# Reshaping a minibinder's interface with the deaminase CheD1

The surface that this binder covered on CheD1, a chemotaxis protein deaminase from Bacillota, ran from a largely nonpolar patch of strands and loops to a charged rim around a short helix. The binder, 65 residues long, lay across it with two helices joined by a loop. All structures here were computed, and the effects on binding are estimates that no experiment has tested.

Target sequence: MKKVIGIGEMAISNNHNDTIKTFALGSCVGITAYSPLQKVGGIIHIALPRPARIEDANKRYCYYATTGVPYFIHQFSRKYGCAENELVIRIFGGANSTRQNDTFNVGKRNLEIIQHILNDLNLKIRYAEIGETVSRTIELEVGSGDINIWHQKMII

Starting binder: KKLTPKEKRREDKREFKGFLLKHIRDLIEVIKEAEEAGMREEDREEIGIMGMIALNLILLYKATP

The two are predicted to dock like this:
Amino acid sequence: MKKVIGIGEMAISNNHNDTIKTFALGSCVGITAYSPLQKVGGIIHIALPRPARIEDANKRYCYYATTGVPYFIHQFSRKYGCAENELVIRIFGGANSTRQNDTFNVGKRNLEIIQHILNDLNLKIRYAEIGETVSRTIELEVGSGDINIWHQKMII
Amino acid sequence: KKLTPKEKRREDKREFKGFLLKHIRDLIEVIKEAEEAGMREEDREEIGIMGMIALNLILLYKATP
């Protein structure tokens, strides 16, 4: 079954017939985690680095890197019994703005904090396709762990 | 039933545009909720970022014929 996740959402599956897909990774970052041993895979679609308010963190915790990434990783051990150190981690997105007056640098900030969080969790990134000025769509095949990638041109 | 390559591309495009519209609406709603609740200074950056993400989704939608 195809599962489409949105911005600030995540999904994890142990069904070998499932695919998990997300679109429009511009400044947002998609993180995929896969257990080759147990064939459990997931995607989370992170929009921004951290919440401004605690109630936002509780309500929309997958929007933010600081709350969403640890939650996503820990679900593999807590719900699926996967040792976290067996997870193959890949990251996608974090594109740069093509606007001259954009002072947010959201893509870069997302990438920096996500790399920091993964390092704190003792997780290495196996593969990264990040930055540049493209919008990315990614799809994880749970049965194989394979990831398909498509690009769309970012138009400013 | 198996789709032809052309039919699959058309379905994928429709799915992509539906995704964009949904999240444009969701992000605008989050922004409106924050404004109605009374934004603080620290909220301003997060809301600005959400607005910029929504704008980029709008531009992608317009660029996808």

At the outset, the binder's first helix rested against target V4, G6, I7 and F23 and extended to K59 and R60. Its loop passed target R53, and its second helix covered target L48, F104 and V106 before reaching I155 and I156.

Each step mutated the reference, meaning the best design up to that point. Mutated positions always belong to the binder, and the residues they touch belong to the target.

## 1. Position 37

The run began with A to R at position 37, near the end of the first helix, where alanine had no stable contact with the target. With this mutation applied, predicted binding was enhanced, and the variant became the reference. The arginine lay against target R53 and formed a salt bridge with D56. In this setting, reaching the rim probably outweighed the cost of approaching the positive charges of R53 and R60.

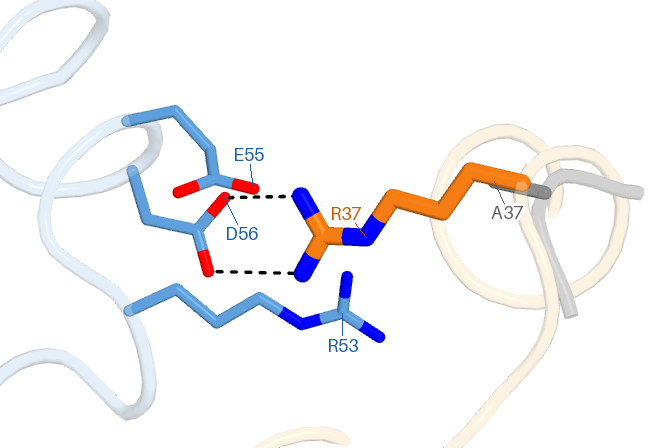
A to R at position 37 beside target R53, E55 and D56, with the old side chain gray, the new one orange and target residues blue. Only one of the repeated predictions is pictured each time, with dashes for its possible hydrogen bonds; the text goes by what most predictions agree on, which may be fewer bonds.

## 2. Positions 15, 31 and 34

This step changed E to L at position 15, I to V at position 31 and A to K at position 34, all in the first helix. E15 had paired with target K2 and touched F23, while the others had no lasting partners. Under these mutations the modeled interface became stronger, and all three joined R37 in the reference.

L15 settled against target V4 and F23, K34 paired with target D56, and V31 stayed out of contact. Binder F16 also traded target Q152 for A24, and binder F19 gained target I5 and H45. Better nonpolar packing and the new salt bridge may both have helped, though the step did not separate them.

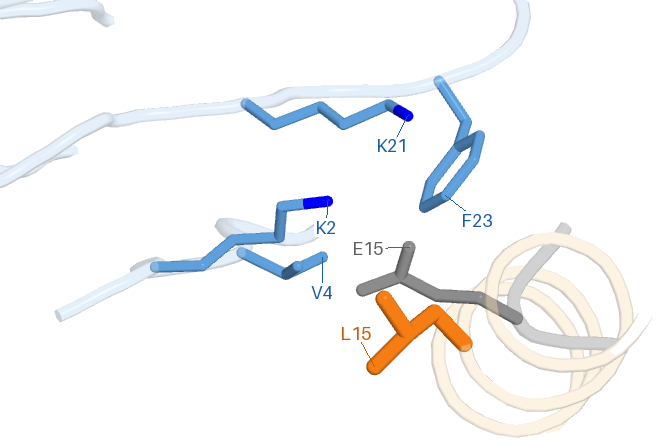
E to L at position 15, with target K2, V4, K21 and F23.

## 3. Positions 19, 33 and 38

Next came F to Y at position 19, E to A at position 33 and G to E at position 38. F19 had nestled among target I5, G6, I7, F23 and H45. E33 had paired with K59 and R60, and the G38 backbone had hydrogen-bonded to R53. Predicted affinity turned out lower, so the reference stood.

Y19 hydrogen-bonded to target H45 and the F23 backbone, and E38 kept the backbone bond, but A33 lost the salt bridges. That loss, or the cost of burying a hydroxyl, could have been responsible.

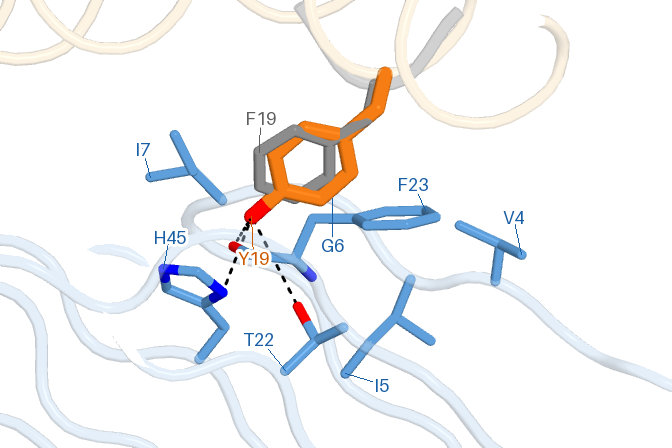
F to Y at position 19, with target residues including I7, F23 and H45.

## 4. Positions 19, 29 and 48

The mutations were F to W at position 19, E to Y at position 29 and G to Y at position 48. F19 had occupied the nonpolar patch, E29 had paired with target R60, and G48 had grazed F104. For predicted binding, the combination was harmful and was dropped.

W19 kept its neighbors and bonded to the target I5 backbone, and Y48 met F104. However, Y29 found no partner, and binder K22 lost contacts with target I7 and E9, perhaps because the larger ring displaced the helix.

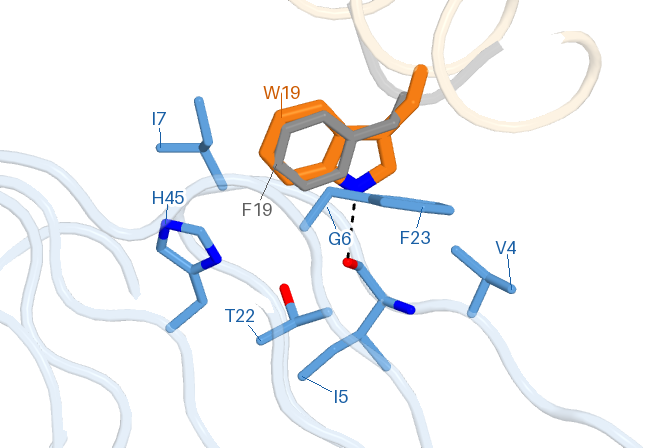
F to W at position 19, with target residues including I5, F23 and H45.

## 5. Position 37

This step reverted R to A at position 37, removing a side chain that had touched target R53 and E55 and paired with D56. With alanine restored, predicted binding was reduced, and arginine stayed.

A37 made no stable contact, and farther along the helix binder L15, F16 and F19 lost target V4, A24 and I5, respectively. Contact at the rim may have helped seat the whole helix in this sequence.

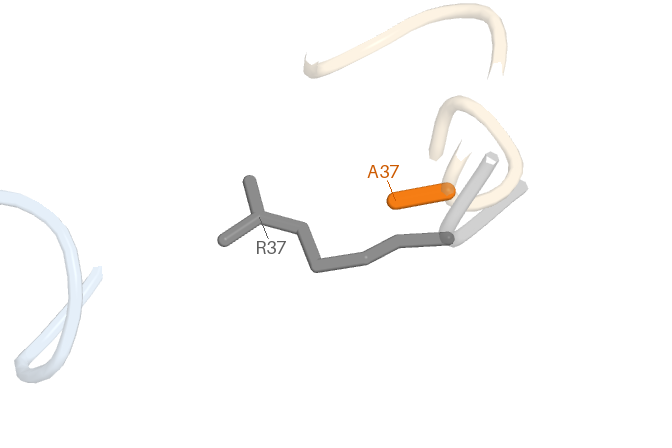
R to A at position 37, with the old binder laid onto the new pose and no target residue near enough to draw.

## 6. Positions 22, 33 and 43

Three charges were removed: K to L at position 22, E to N at position 33 and D to Q at position 43. K22 had held target E9 and the I7 backbone, E33 had paired with K59 and R60, and D43 with R53. Under these mutations the modeled interface became much weaker, and none was kept.

L22 and N33 lost their partners, while Q43 merely rested against target A52 and R53. Giving up salt bridges at several sites together was the likely cause.

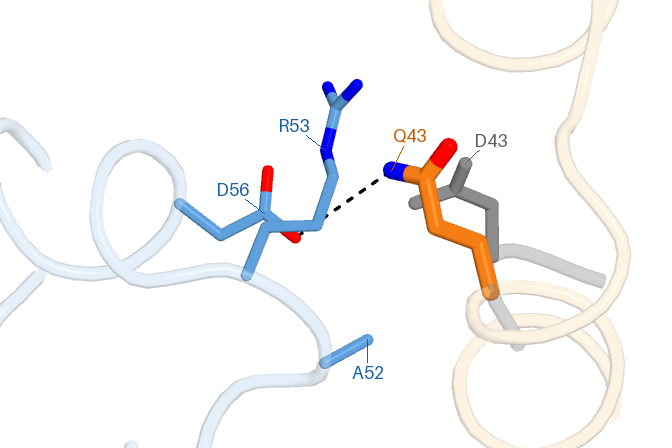
D to Q at position 43, with target A52, R53 and D56.

## 7. Position 19

Here the sole mutation was F to T at position 19, replacing the ring that lay among target I5, G6, I7, F23 and H45. Computed affinity turned out far lower, and phenylalanine was retained.

Threonine reached only target F23, and neighboring contacts loosened, including the salt bridge from binder D12 to target K21. A short polar side chain apparently could not cover the patch as the phenyl ring had.

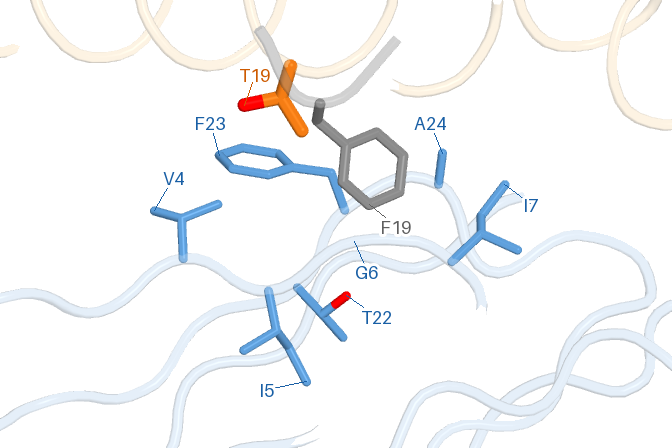
F to T at position 19, with target residues including I5, I7 and F23.

## 8. Positions 12, 37 and 59

This step combined D to T at position 12, R to A at position 37 and L to V at position 59. D12 had paired with target K21, R37 had engaged R53, E55 and D56, and L59 had touched I155 and I156. For predicted binding, the set was essentially inconsequential, and the reference stayed.

T12 met target F23, A37 only brushed R53, and V59 kept both isoleucines. Since alanine at 37 had been unfavorable alone, its companions may have compensated, so the arginine was not indispensable.

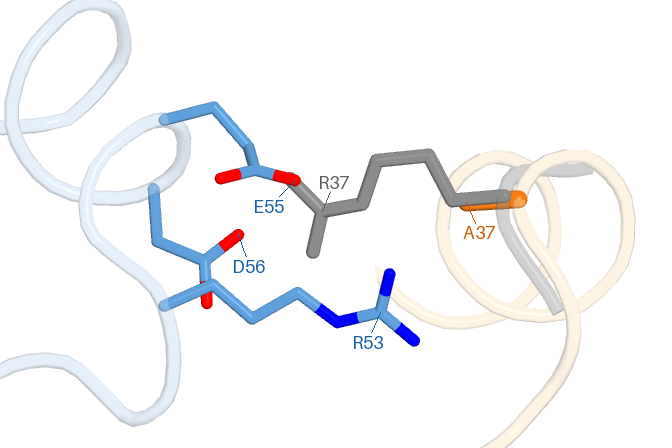
R to A at position 37, with target R53, E55 and D56.

## 9. Positions 16, 39 and 40

F to V at position 16 accompanied two loop mutations, M to Q at position 39 and R to E at position 40. F16 had lain against target F23 and A24, M39 had skimmed R53, and R40 had leaned on it despite their like charges. With these applied, predicted binding was sharply reduced, and the variant was discarded.

V16 retained only target F23, and both loop residues scarcely reached R53, so the charge reversal yielded no salt bridge. Lost aromatic coverage or an altered loop could explain the decline.

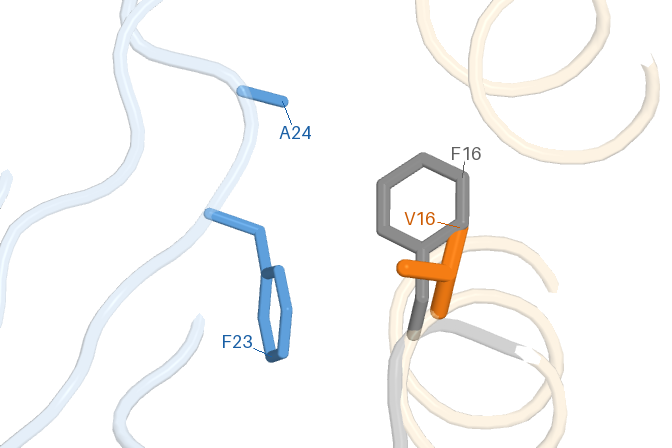
F to V at position 16, with target F23 and A24.

## 10. Positions 19, 23 and 45

The mutations were F to W at position 19, H to I at position 23 and E to Y at position 45. F19 had filled the nonpolar patch, H23 had touched target I7 and hydrogen-bonded to Y63, and E45 had touched F104 and paired with R109. Under this set the modeled interface became much weaker, leaving the reference in place.

W19 again bonded to the target I5 backbone, but I23 kept only I7 and Y45 only F104. Lost polar contacts may have compounded an imperfect fit of the indole.

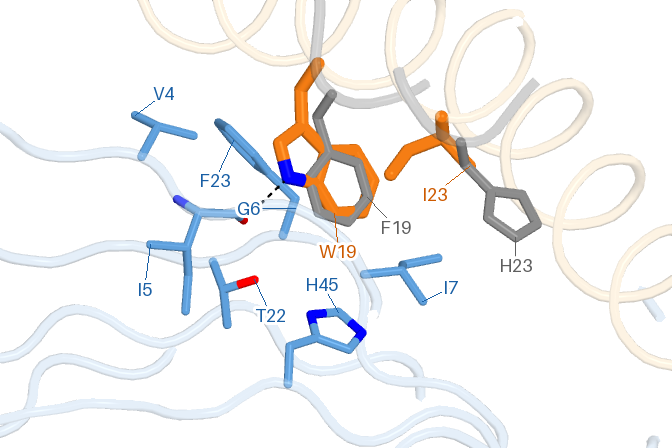
F to W at position 19 and H to I at position 23, with target residues including I5, I7 and F23.

## 11. Positions 19, 29 and 45

Three side chains were shortened: F to N at position 19, E to D at position 29 and E to D at position 45. The originals had contacted, respectively, the target's nonpolar patch, R60, and F104 with R109. Predicted affinity turned out far lower, and nothing was carried forward.

N19 touched only target F23, D29 lost R60, and D45 kept R109 but lost F104. The resemblance to threonine at 19 suggested that the missing ring mattered, although the shorter acids may have contributed.

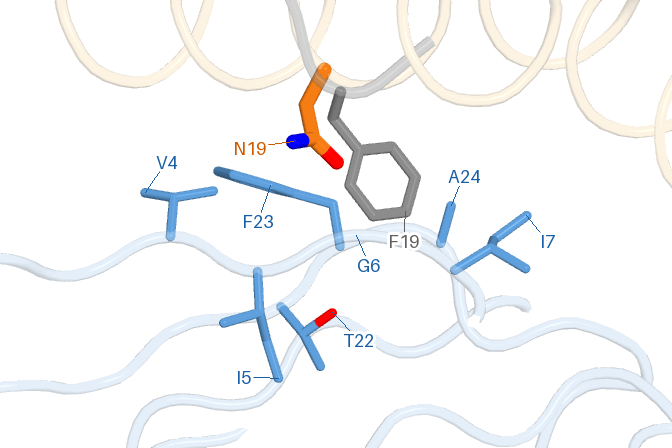
F to N at position 19, with target residues including G6, I7 and F23.

## 12. Positions 19, 34 and 52

This step changed F to H at position 19, K to A at position 34 and M to R at position 52. F19 had covered the nonpolar patch, K34 had paired with target D56, and M52 had lain against R99. For predicted binding, the combination was very harmful and was set aside.

H19 touched just target V4 and F23, and A34 had no partner. R52 paired with target D102 and met F104 and I156, but sat near the positive R99. A more polar ring and the lost lysine bridge were both plausible causes.

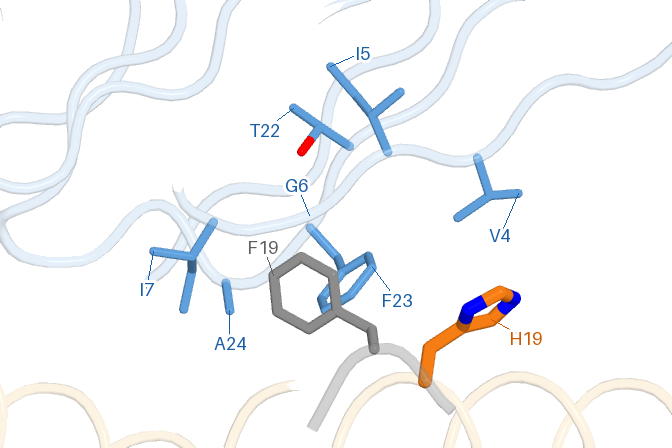
F to H at position 19, with target residues including V4, I7 and F23.

## 13. Position 34

K to Q at position 34 replaced the lysine paired with target D56 by a neutral amide. With this mutation applied, predicted binding was reduced, so lysine remained.

Q34 only grazed target D56 and R60, and the distant contacts with target V4, A24 and I5 disappeared, as in step 5. Because the mutation came alone, it argued that a positive charge here helped hold the first helix in place.

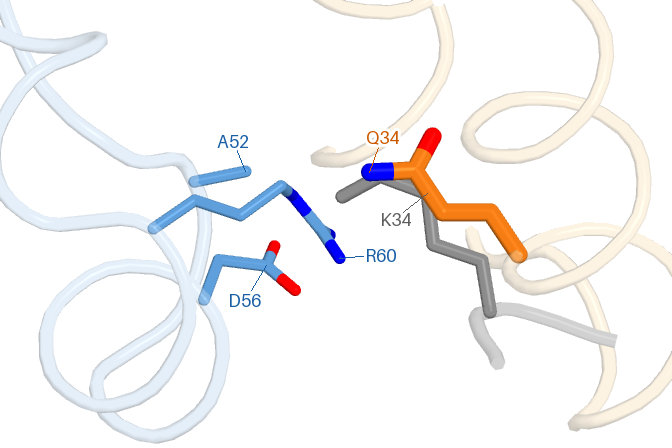
K to Q at position 34, with target A52, D56 and R60.

## 14. Position 59

L to Y at position 59 enlarged a second-helix residue that had touched target I155 and I156. Under this mutation the modeled interface became neither clearly stronger nor weaker, and the reference kept leucine.

Tyrosine retained target I156 but not I155. Together with valine in step 8, this suggested that the target's chain end could accommodate side chains of quite different sizes.

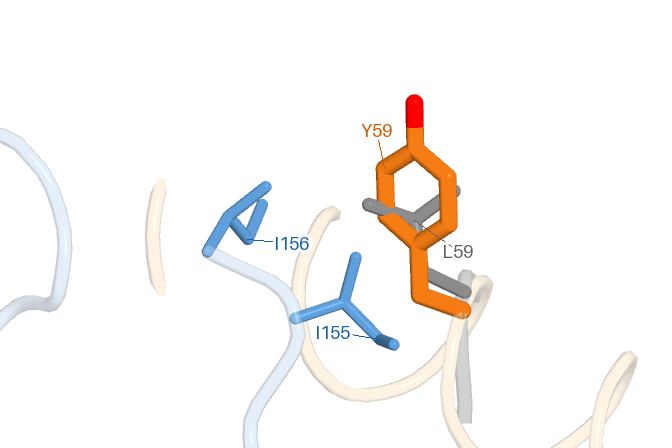
L to Y at position 59, with target I155 and I156.

## 15. Position 23

The next mutation was H to F at position 23, where histidine had touched target I7 and hydrogen-bonded to Y63. Computed affinity turned out about unchanged, and histidine stayed.

The new ring lay against both target I7 and Y63, while binder K22 lost its bond to the I7 backbone. Added nonpolar contact probably offset the missing hydrogen bonds.

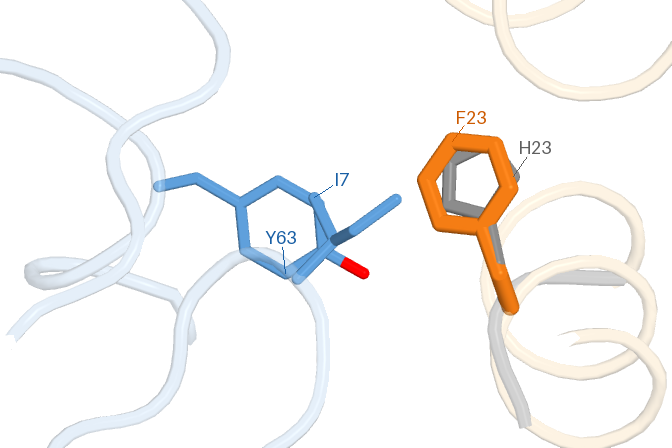
H to F at binder position 23, with target I7 and Y63.

## 16. Positions 26, 37 and 52

This step combined D to N at position 26, R to F at position 37 and M to R at position 52. D26 had touched and hydrogen-bonded to target Y63, R37 had engaged R53, E55 and D56, and M52 had contacted R99. For predicted binding, the set made little difference and was not adopted.

N26 kept the hydrogen bond, F37 rested on target R53, and R52, still near R99, paired with D102 and touched F104. Gains and losses may have balanced. Evidently R52 did not always bring the steep decline of step 12.

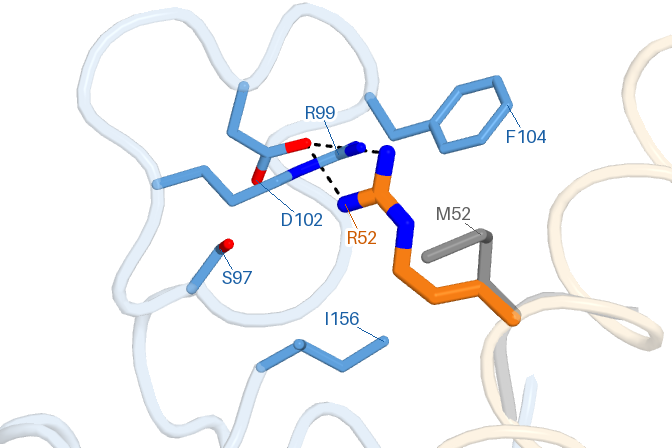
M to R at position 52, with target residues including R99, D102 and F104.

## 17. Positions 39, 43 and 45

Around the start of the second helix came M to E at position 39, D to E at position 43 and E to W at position 45. M39 had brushed target R53, D43 had paired with it, and E45 had engaged F104 and R109. With these applied, predicted binding was greatly reduced, and the reference stood.

E39 had no partner, E43 kept its salt bridge, and W45 lay against target P49, F104 and R109 without pairing charges. Contacts with target V4, A24 and I5 also vanished. The lost R109 bridge and a shifted pose may both have mattered.

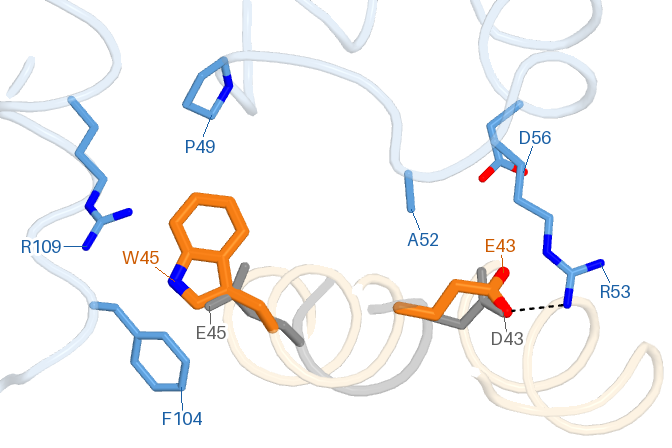
D to E at position 43 and E to W at position 45, with target residues including R53, F104 and R109.

## 18. Positions 43, 46 and 52

The mutations were D to W at position 43, E to I at position 46 and M to E at position 52. D43 had paired with target R53, and M52 had touched R99. E46 had lain against L48 while hydrogen-bonding to Y64 and the A52 backbone. Under this set the modeled interface became weaker, and it was dropped.

W43 met target D56, I46 kept only A52, and E52 paired with R99 and touched F104, near the acidic D102. The binder's loop also lost contacts with R53. The new salt bridge apparently could not replace the polar network at the rim.

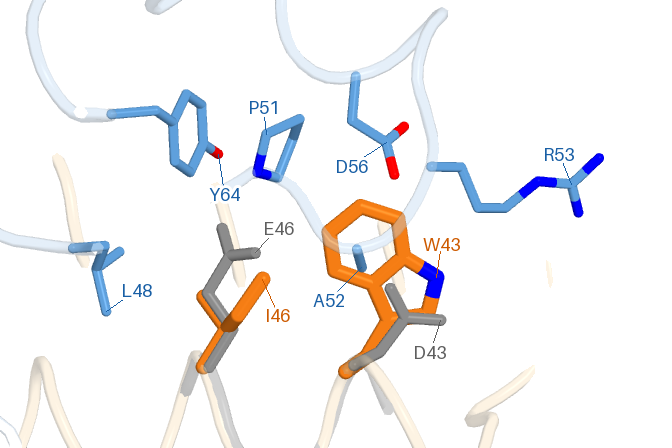
E to I at position 46 and D to W at position 43, with target residues including A52, R53, D56 and Y64.

## 19. Position 21

L to E at position 21 put a charge on a first-helix site with no stable target contact. Predicted affinity turned out essentially unchanged, and leucine remained. Glutamate found no partner either, which probably explained the indifference.

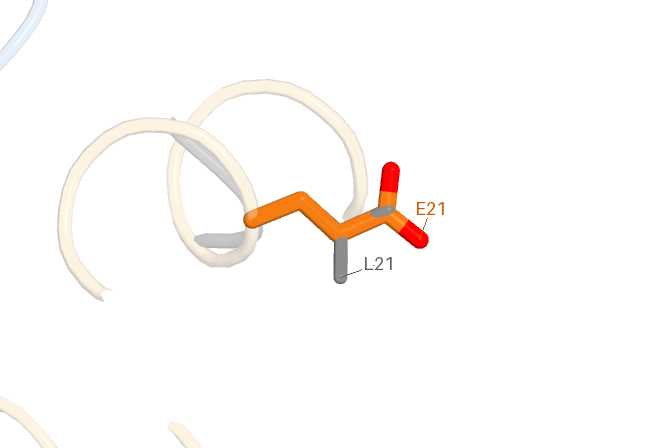
L to E at position 21, with no target residue near enough to draw.

## What the predictions favored

The best design came from step 2 and carried L15, V31, K34 and R37. Its interface was modeled with confidence, and its predicted binding was far better than that of the starting binder.

Final binder: KKLTPKEKRREDKRLFKGFLLKHIRDLIEVVKEKEERGMREEDREEIGIMGMIALNLILLYKATP

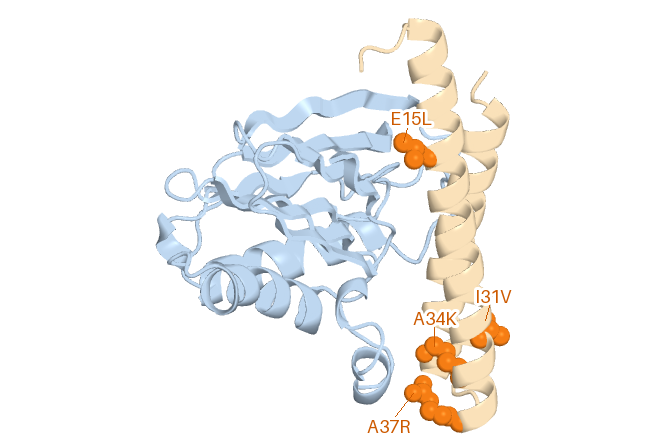
The final complex, with the target pale blue, the binder pale orange and side chains that differ from the start as orange spheres.

Over the target's nonpolar patch, the predictions favored binder L15, F16 and F19. The evidence was clearest at 19, where threonine alone was very costly and every other replacement, always made alongside other mutations, also fared worse. Position 23 accepted histidine or phenylalanine.

At the rim, they favored positive side chains facing target D56: lysine at binder position 34 and, less strictly, arginine at 37. They also appeared to favor acids at binder positions 29, 33, 43, 45 and 46, which met target K59, R60, R53, R109 and Y64, although these were only changed in groups. Binder I49, M50 and I53 supplied nonpolar contacts that were never varied, while positions 21 and 59 were tolerant.

The models thus argued against a small or polar residue at 19, against removing several salt bridges together, and against trading well-paired acids for bulky side chains.